The starting design is an antibody Fv modelled against protoporphyrinogen IX dehydrogenase [quinone] from Gammaproteobacteria, with its heavy chain resting on a helical patch and its light chain around the target's C-terminal end. The structures and effects described here are computed predictions, unverified by experiment.

Target sequence: MLVSNILIIYSSVHGQTRKICEYLEQQLEAVGNTVTASSIDDVPDLAVFDKVILGASIRNGKHNPSVYEFISHNRVMLEQKVTSFFSVNLVARKPAKNTVETNPYTKAFLEKTDWRPTLLKVVAGNIDYQGYGAMDRNIIRFIMWITKGPTDANTKIEYTDWAKVETYAQEFHAL

Starting design: VH: EVQLQQSGPELEKPGASVKISCKASGYTFTNHDMNWVKQSNGKSLEWIGNINPGKGKTSYNQKFKGRATLTVDKSSSTAYMQLKSLTSEDSAVYYCARLYYGYRYFNYWGQGTTLTVSS VL: DIQMTQSPASLSASVGETVTITCRASKNIIHRLAWYQQKQGKSPQLLVYNALFLAEGVPSRFSGSGSGTQFSLKINSLQPEDFGSYYCQHYYNDTYTFGGGTKLEIK

Here is the predicted structure of the unmutated complex.
Amino acid sequence: MLVSNILIIYSSVHGQTRKICEYLEQQLEAVGNTVTASSIDDVPDLAVFDKVILGASIRNGKHNPSVYEFISHNRVMLEQKVTSFFSVNLVARKPAKNTVETNPYTKAFLEKTDWRPTLLKVVAGNIDYQGYGAMDRNIIRFIMWITKGPTDANTKIEYTDWAKVETYAQEFHAL
Amino acid sequence: EVQLQQSGPELEKPGASVKISCKASGYTFTNHDMNWVKQSNGKSLEWIGNINPGKGKTSYNQKFKGRATLTVDKSSSTAYMQLKSLTSEDSAVYYCARLYYGYRYFNYWGQGTTLTVSS
Amino acid sequence: DIQMTQSPASLSASVGETVTITCRASKNIIHRLAWYQQKQGKSPQLLVYNALFLAEGVPSRFSGSGSGTQFSLKINSLQPEDFGSYYCQHYYNDTYTFGGGTKLEIK
């Protein structure tokens, strides 16, 4: 089985994207890869990596602009590597919206850049109202209210499908 | 359910033009690039071109550039392929094929349109 | 300019057998290869994308393998509905290219 030098880059707001990336790192290391995980704000030189994963969460309806700046700046090098992008968002908790084709944020990603990574995924995030700042808590509660999701201020729910994340790691390793 | 319904068989003379339609349903038409593929003698597959239905951007196989024109009508969710200056070598089955969302592969195909260019 | 060489051009096999079809690229295409099945009188259908992954609804007896320049489609325990033609396809520099096809016939 071929092993690789893998970079995982996360753009995380409340920590769930970083947690998913840490799990991917563990899964990929367990099968022999060398893995480096970094925040998008502190990305090492891409040239030394065989594969790149970019994970990004949603805040205020969009992925952080730094995601698109990173892709644009590194486009030539990314096109020469095995790559993946995954979006982390709460809409993906719904079966009707938990695929790349059905999720509005993967649609927005594909519209905003013409970069097409080797593998695209969408992963449901989590709710932890007690862990949010007051503004984010109220915004998320309102969005949940209009989408008929949980709004109780003490709500802490793990929507992330960790089996799907494990399968994602296996698929990426096989590339 | 995703469906690509193509227009019926065409019979044309050498030198003429033909326009084949592909009506899409079951998905958001502007979210997926539409492609056209020629199948000669029931076996050889050749890509003709790609159109982005939202922006109208096209790209073509060099072999067909200048002879093939891809267009869309967003209001009817219909893609068109026009082929001009027909010869007997253009006799083939033509497919529309939808790009797999986010990828570079064709996950849905129309039923095919047979073009016969009489000698 | 990437050339695809698909082999064999035709293949005869019996139900229950395992068959392998190959596709070779003239340049490294990483995993940018798909496999299509075309049954007699029908349009092509996607079987495998990114060289390795089964499309929705494709039976697990199909498998894709390879990377770089050498790729294979394997069909385990051949069934009557598997007879037809098979094509590889790649994408490079805004261009889609198909292999020459493999006709799989019942023995």
């Amino acid at each position: 089985m071929l092993v690789s030098n893998i970079l995982i880059i996360y753009s995380s707001v409340h920590g769930q994207t970083r947690k998913i990336c840490e799990y991917l790192e563990q899964q990929l290391e367990a099968v022999g890869n060398t893995v480096t995980a970094s925040s998008i704000d502190d990305v090492p030189d891409l040239a030394v990596f065989d594969k790149v994963i970019l994970g990004a969460s949603i805040r205020n309806g969009k992925h952080n602009p730094s995601v698109y700046e990173f892709i644009s700046h590194n486009r030539v090098m990314l096109e020469q590597k095995v790559t993946s992008f995954f979006s982390v968002n709460l809409v993906a908790r719904k079966p009707a919206k938990n695929t790349v084709e059905t999720n509005p944020y993967t649609k927005a990603f594909l519209e905003k850049t013409d970069w097409r990574p080797t593998l695209l995924k969408v992963v449901a995030g989590n709710i932890d109202y007690q862990g949010y700042g007051a503004m984010d808590r109220n915004i998320i509660r309102f969005i949940m209210w209009i989408t008929k999701g949980p709004t109780d201020a003490n709500t802490k729910i793990e929507y992330t499908d960790w089996a799907k994340v494990e399968t994602y790691a296996q698929e990426f390793h096989a590339l | 359910e995703v469906q690509l319904q193509q227009s019926g068989p065409e019979l044309e003379k050498p030198g003429a033009s033909v326009k084949i339609s592909c009506k899409a349903s079951g998905y958001t038409f502007t979210n997926h690039d539409m492609n056209w593929v020629k199948q000669s003698n029931g076996k050889s597959l050749e890509w003709i071109g790609n159109i982005n239905p939202g922006k109208g951007k096209t790209s073509y196989n060099q072999k067909f550039k200048g002879r093939a024109t891809l267009t869309v009508d967003k209001s009817s969710s219909t893609a068109y392929m026009q082929l001009k200056s027909l010869t007997s070598e253009d006799s083939a089955v033509y497919y529309c094929a939808r790009l797999y969302y986010g990828y570079r592969y064709f996950n849905y195909w129309g039923q095919g349109t047979t073009l016969t260019v009489s000698s | 300019d990437i050339q695809m060489t698909q082999s064999p051009a035709s293949l005869s096999a019996s139900v229950g057998e395992t068959v392998t079809i190959t596709c070779r690229a003239s340049k490294n295409i990483i995993h940018r290869l798909a496999w299509y099945q075309q049954k007699q009188g029908k349009s092509p259908q996607l079987l495998v994308y990114n060289a390795l992954f089964l499309a929705e609804g494709v039976p697990s007896r199909f498998s894709g393998s390879g990377s770089g320049t050498q790729f294979s489609l394997k069909i385990n325990s051949l069934q009557p509905e598997d007879f037809g033609s098979y094509y590889c396809q790649h994408y490079y520099n805004d261009t889609y290219t198909f292999g020459g096809g493999t006709k799989l016939e019942i023995k």

Residues are numbered sequentially along each chain. In CDR-H3, heavy-chain Tyr101 lies against target Val100, Glu101, Lys107 and Leu110, while heavy-chain Tyr103 hydrogen-bonds to the backbone of target Leu120. Heavy-chain His32 and Arg98 both engage target Glu101. Light-chain Arg32 pairs with target Glu79, light-chain Asn50 bonds to the backbone of target Thr118, and light-chain Leu52 and Phe53 cover the target's terminal Leu175. Each round is compared with the baseline, the best design up to that point.

The first round combines heavy-chain p.Lys55Asn + light-chain p.His31Leu. Seemingly, this variant's predicted affinity is lower than the baseline's, and it is set aside. In CDR-H2, the lysine only grazes target Glu111, and the asparagine finds no lasting partner. In CDR-L1, the leucine keeps the histidine's contact with target Leu175 and adds Val82, but light-chain Phe53 loses touch with target Glu171. That loss, or the removal of a positive charge near a glutamate, may outweigh the added nonpolar contact.

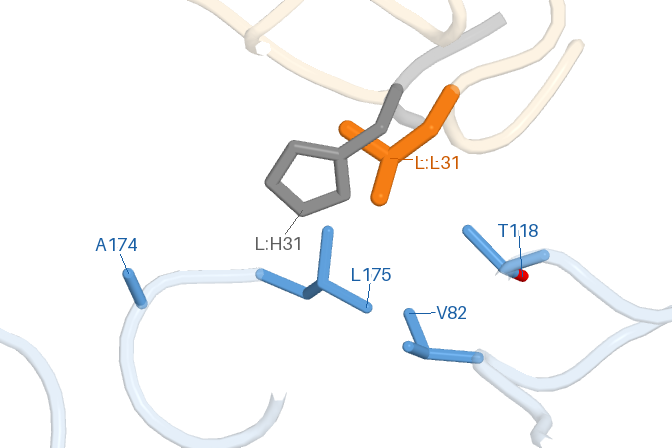
Light-chain p.His31Leu near target Val82 and Leu175, with the old side chain gray, the new one orange and target residues blue. These views use one predicted model apiece and draw its polar contacts as dashes; the description keeps to bonds found in a majority of the models.

Next come heavy-chain p.Asn31Asp + light-chain p.Ile30Leu, and predicted binding improves. In CDR-H1, the asparagine hardly reaches target Lys107, whereas the aspartate forms a salt bridge with it, despite the like charge of target Glu111 nearby. The light-chain leucine extends its contact from target Gln80 to Lys81. Either change could contribute, and both enter the baseline.

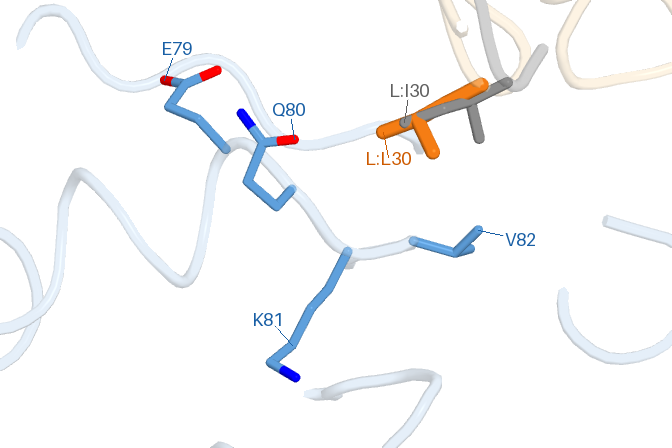
Light-chain p.Ile30Leu beside target Gln80 and Lys81.

Due to heavy-chain p.Tyr103Asp + light-chain p.Asn50Gln, the modelled interaction is severely undermined. The short aspartate loses the tyrosine's hydrogen bond to the target Leu120 backbone and merely brushes Thr118. The light-chain glutamine preserves the bond to the target Thr118 backbone and also rests against that residue. A poorly paired carboxylate at the interface is a plausible cost, though the longer amide may also fit badly. Neither is kept.

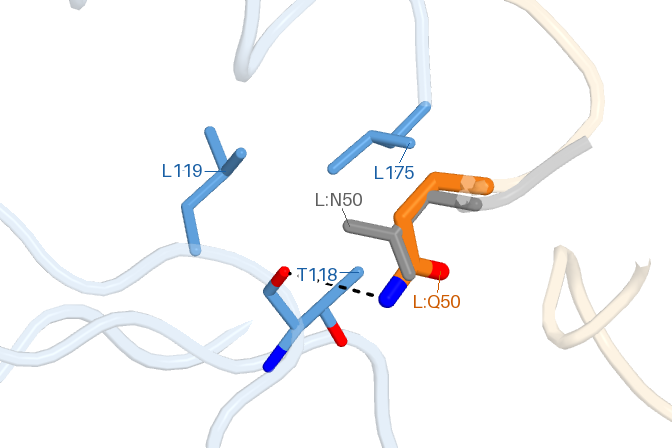
Light-chain p.Asn50Gln next to target Thr118 and Leu119.

With heavy-chain p.Tyr101Phe + p.Arg104Tyr in place, binding is expected to be about the same, so the baseline stands. Phenylalanine touches the same target residues as the tyrosine it replaces, suggesting that the ring matters more than the hydroxyl. At heavy-chain position 104, an arginine close to the like-charged target Arg116 gives way to a tyrosine that lies against it. Removing this apparent repulsion brings no evident net benefit.

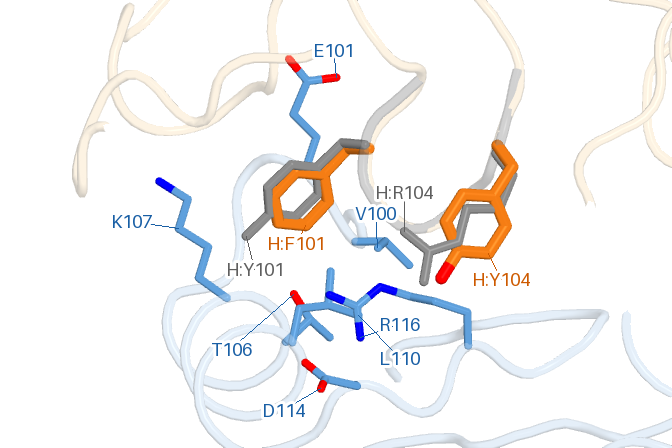
Heavy-chain p.Tyr101Phe + p.Arg104Tyr with target Val100, Glu101, Lys107, Leu110 and Arg116.

Per the model, heavy-chain p.Arg98Lys + light-chain p.Leu52Ile probably enhances recognition of the target, and the pair joins the baseline. The lysine gives up the arginine's salt bridge to target Glu101 and gains no stable contact. The isoleucine in CDR-L2 covers target Ala174 and Leu175, just as leucine does. These contacts do not explain the gain, but they suggest that this salt bridge is dispensable.

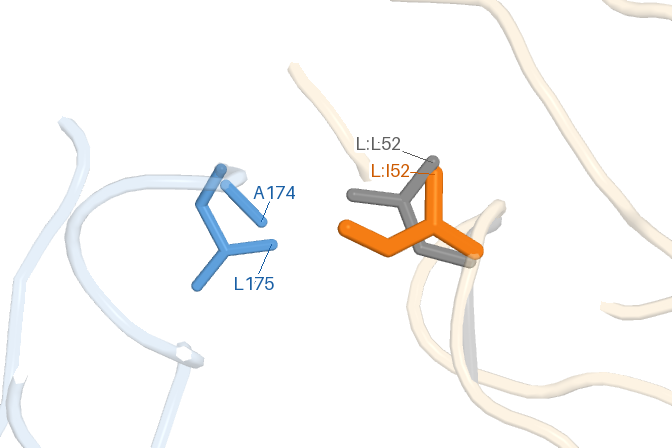
Light-chain p.Leu52Ile against target Ala174 and Leu175.

For light-chain p.Arg32Lys + p.Phe53Ser, predicted affinity is heavily compromised, and the baseline is retained. Lysine reproduces both the salt bridge and the backbone hydrogen bond to target Glu79. Serine, however, loses the phenylalanine's contacts with target Glu171 and Leu175, while light-chain Asn50 settles against target Thr118. The missing ring is the likelier cause, since a small polar side chain cannot cover the same nonpolar surface.

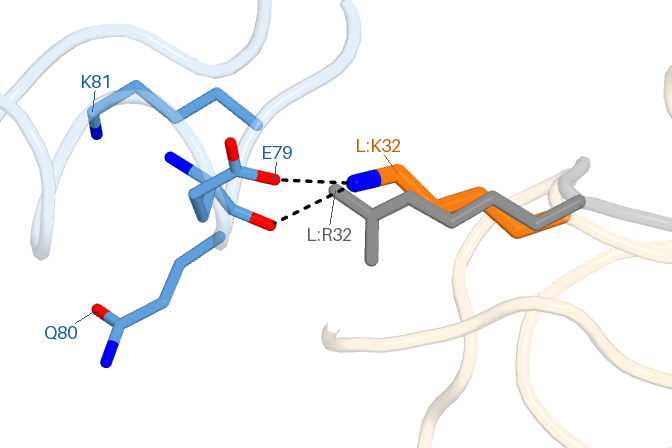
Light-chain p.Arg32Lys beside target Glu79, Gln80 and Lys81.

The heavy-chain p.Tyr101Phe + light-chain p.Arg32Leu variant has, seemingly, about the same computed affinity as the baseline, and is not adopted. The phenylalanine again preserves the contacts on the helical patch. The leucine abandons both bonds to target Glu79 and only skims Thr118. This ion pair therefore appears to contribute little, perhaps because water competes well for charged groups. That also strengthens the suspicion that losing light-chain Phe53 drives the previous result.

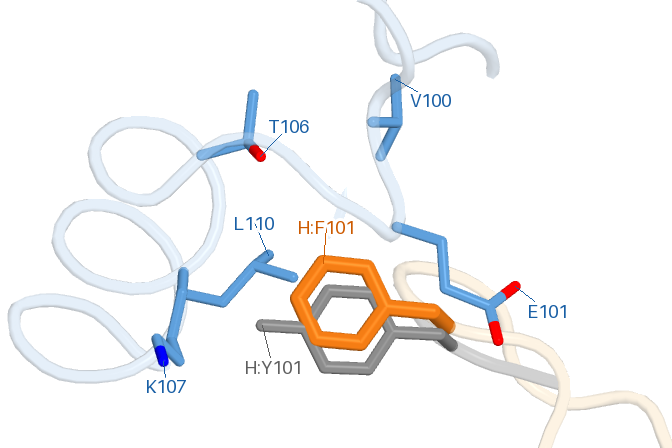
Heavy-chain p.Tyr101Phe among target Val100, Glu101, Lys107 and Leu110.

The following round concerns heavy-chain p.Tyr100Met + p.Tyr101Phe: modelled binding improves, and both are carried forward. Neither tyrosine nor methionine at heavy-chain position 100 holds a steady contact with the target, and the neighbouring ring keeps its usual partners. Heavy-chain Asp31 now lies against target Lys107 as well as pairing with its charge. Because the phenylalanine brings no gain in its other pairings, the methionine may help indirectly by shaping CDR-H3, though it is never tested alone.

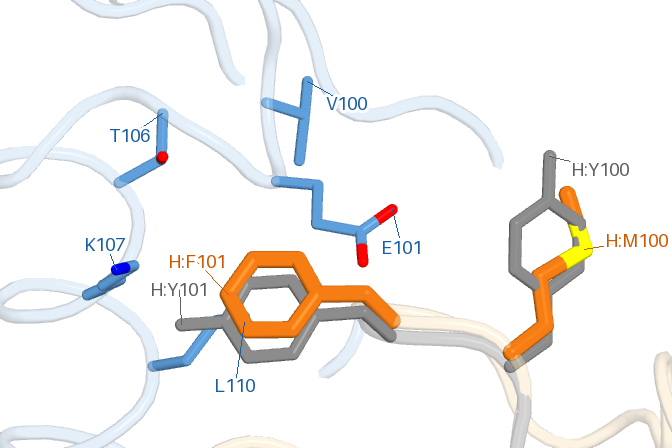
Heavy-chain p.Tyr100Met + p.Tyr101Phe near target Val100, Glu101, Lys107 and Leu110.

Due to heavy-chain p.Tyr103Trp + light-chain p.Ile52Gln, the predicted interaction is greatly weakened, and both are discarded. In the baseline, the tyrosine bonds to the target Leu120 backbone and the isoleucine covers target Ala174 and Leu175. The variant cannot be placed reliably on the target, so its contacts are unknown. A bulkier ring beside the strand or a polar amide on a nonpolar patch could each be responsible.

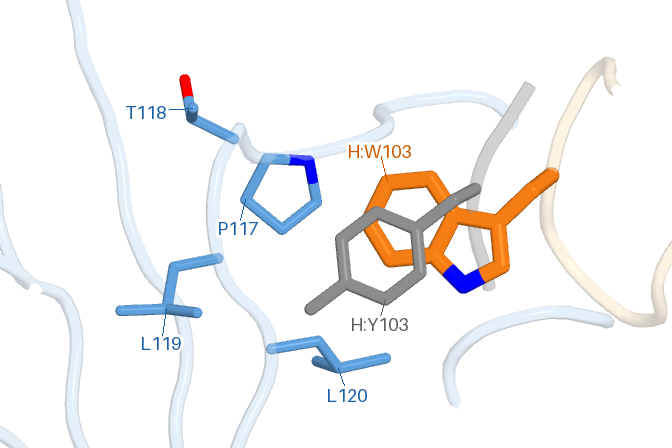
Heavy-chain p.Tyr103Trp with target Thr118, Leu119 and Leu120.

With heavy-chain p.Asp31Thr + light-chain p.Asn50His in place, binding is predicted to be weaker than for the baseline, which stays. Threonine loses both the salt bridge and the close contact with target Lys107. Histidine keeps the hydrogen bond to the target Thr118 backbone and leans on that residue, much as glutamine does. The unpartnered lysine may explain the decline, but both larger replacements for light-chain Asn50 occur in poorer variants, so crowding is also possible.

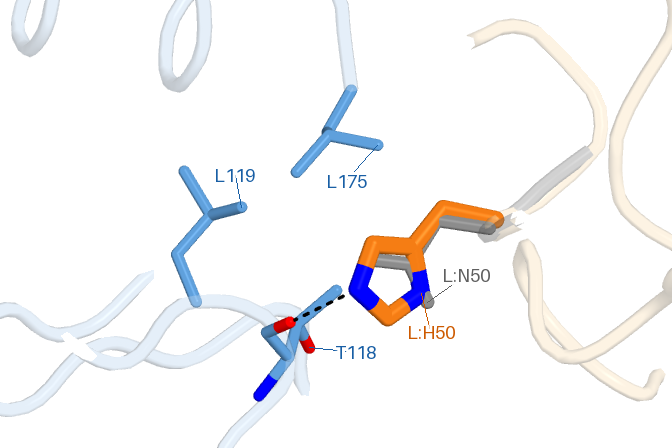
Light-chain p.Asn50His next to target Thr118 and Leu119.

Per the model, heavy-chain p.Asp31Asn + light-chain p.Leu30Ile probably leaves recognition about as it is, and the baseline is unchanged. These substitutions restore two starting residues, but in a different setting. The asparagine now touches and hydrogen-bonds to target Lys107 in place of the salt bridge, and the isoleucine reaches both target Gln80 and Lys81. A neutral hydrogen bond thus seems sufficient here, and the earlier advantage of aspartate and leucine may depend on the surrounding residues.

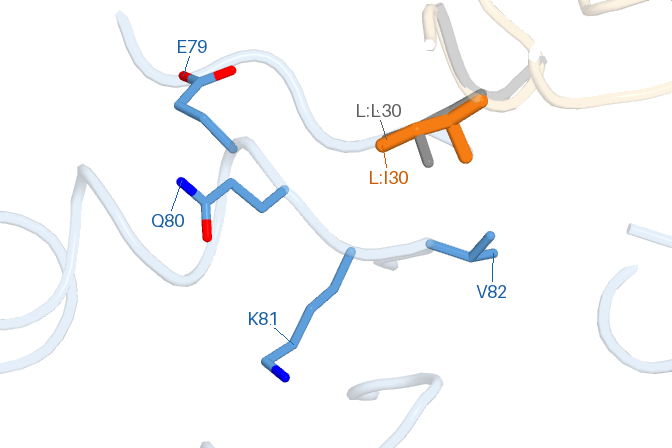
Light-chain p.Leu30Ile beside target Gln80 and Lys81.

For heavy-chain p.Tyr103Asn + p.Arg104His, computed affinity is essentially unaltered, and neither is taken up. Asparagine loses the hydrogen bond to the target Leu120 backbone. Histidine rests on target Arg116 without the arginine's full positive charge, and light-chain Phe53 gains contact with target Leu119. Either these changes compensate or the backbone bond is worth little. Its loss alone is therefore an unlikely explanation for the steep decline of the variant carrying aspartate at heavy-chain position 103.

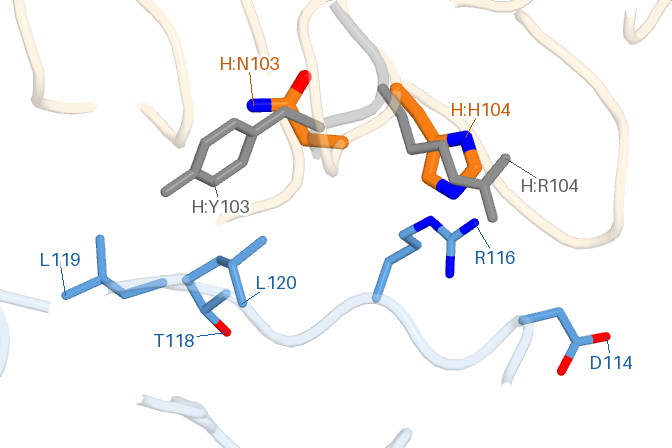
Heavy-chain p.Tyr103Asn + p.Arg104His near target Arg116, Thr118 and Leu120.

Seemingly, the heavy-chain p.Asp31Gln + light-chain p.His31Trp variant has far lower predicted affinity than the baseline, and it is dropped. Glutamine gives up the salt bridge and only grazes target Lys107 and Glu111. Tryptophan trades the histidine's contact with target Leu175 for Val82 and Thr118, and light-chain Leu30 loses target Lys81. Heavy-chain Arg104 now bonds to the backbone of target Asp114 and touches Arg116, but also nears the like-charged Arg75. Such scattered changes suggest that the Fv shifts, possibly to accommodate the large indole.

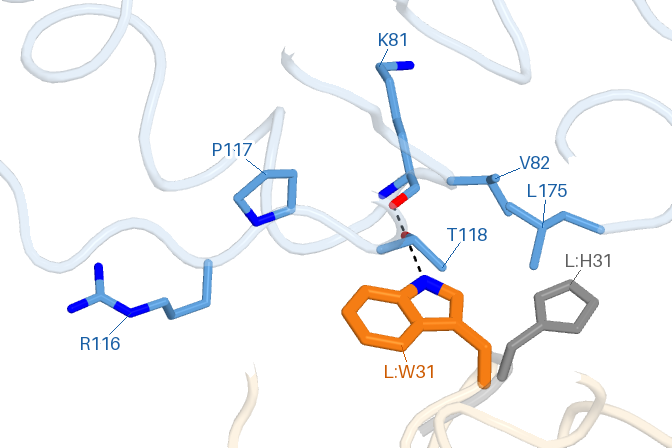
Light-chain p.His31Trp among target Val82, Thr118 and Leu175.

Another round pairs heavy-chain p.Asp31Glu + light-chain p.Leu30Trp: predicted binding worsens, and the baseline holds. Glutamate maintains both the salt bridge and the close contact with target Lys107. Tryptophan stays on target Gln80 and adds a hydrogen bond to its backbone, but loses Lys81. The ring may suit this spot less well than a branched aliphatic chain, or the longer glutamate may pay more in lost flexibility for the same ion pair.

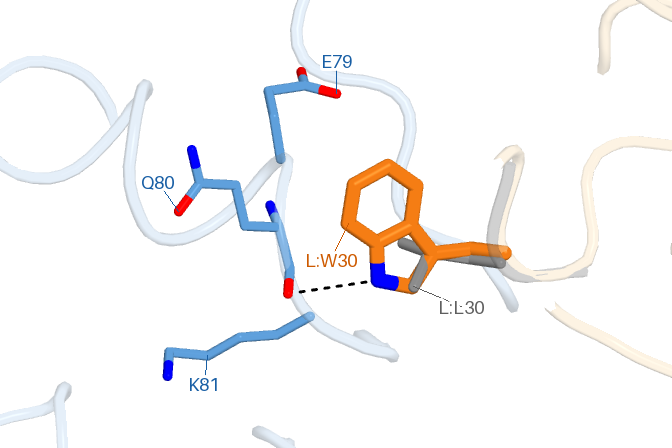
Light-chain p.Leu30Trp beside target Gln80 and Lys81.

The best design overall carries heavy-chain p.Asn31Asp + p.Arg98Lys + p.Tyr100Met + p.Tyr101Phe and light-chain p.Ile30Leu + p.Leu52Ile. It is predicted to bind far better than the starting design, with a confidently modelled interface.

Final design: VH: EVQLQQSGPELEKPGASVKISCKASGYTFTDHDMNWVKQSNGKSLEWIGNINPGKGKTSYNQKFKGRATLTVDKSSSTAYMQLKSLTSEDSAVYYCAKLMFGYRYFNYWGQGTTLTVSS VL: DIQMTQSPASLSASVGETVTITCRASKNILHRLAWYQQKQGKSPQLLVYNAIFLAEGVPSRFSGSGSGTQFSLKINSLQPEDFGSYYCQHYYNDTYTFGGGTKLEIK

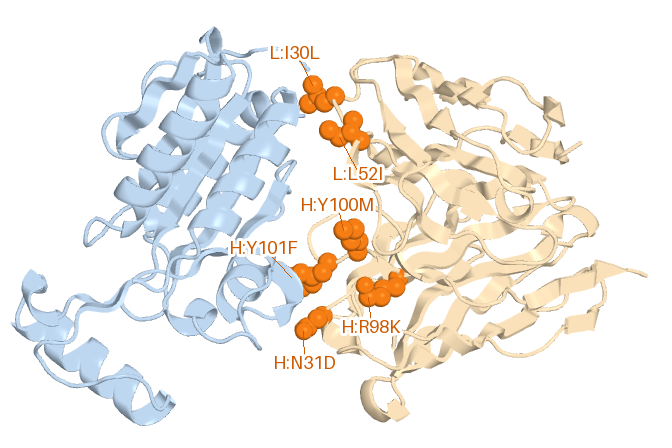
The whole final complex, with the target pale blue, the binder pale orange and side chains that differ from the start as orange spheres.

The predictions favor a binder that covers two largely nonpolar patches on this target. The helical patch of Val100, Glu101, Lys107 and Leu110 takes an aromatic ring at heavy-chain position 101, with no need for a hydroxyl. Alongside it, heavy-chain His32 bonds to target Glu101, and aspartate or asparagine at heavy-chain position 31 engages target Lys107. Lysine and methionine at heavy-chain positions 98 and 100 accompany gains without steady target contact. The C-terminal patch around target Ala174 and Leu175 favors a branched aliphatic residue at light-chain position 52, phenylalanine at 53 and histidine at 31. Leucine or isoleucine at light-chain position 30 suits target Gln80 and Lys81, and asparagine at light-chain position 50 suits the target Thr118 backbone. The salt bridges to target Glu79 and Glu101 appear expendable.

Although every substitution is judged as part of a pair, the predictions argue against polar residues at light-chain positions 52 and 53, tryptophan at light-chain positions 30 and 31, larger residues at light-chain position 50, aspartate or tryptophan at heavy-chain position 103, and any residue at heavy-chain position 31 that lets go of target Lys107.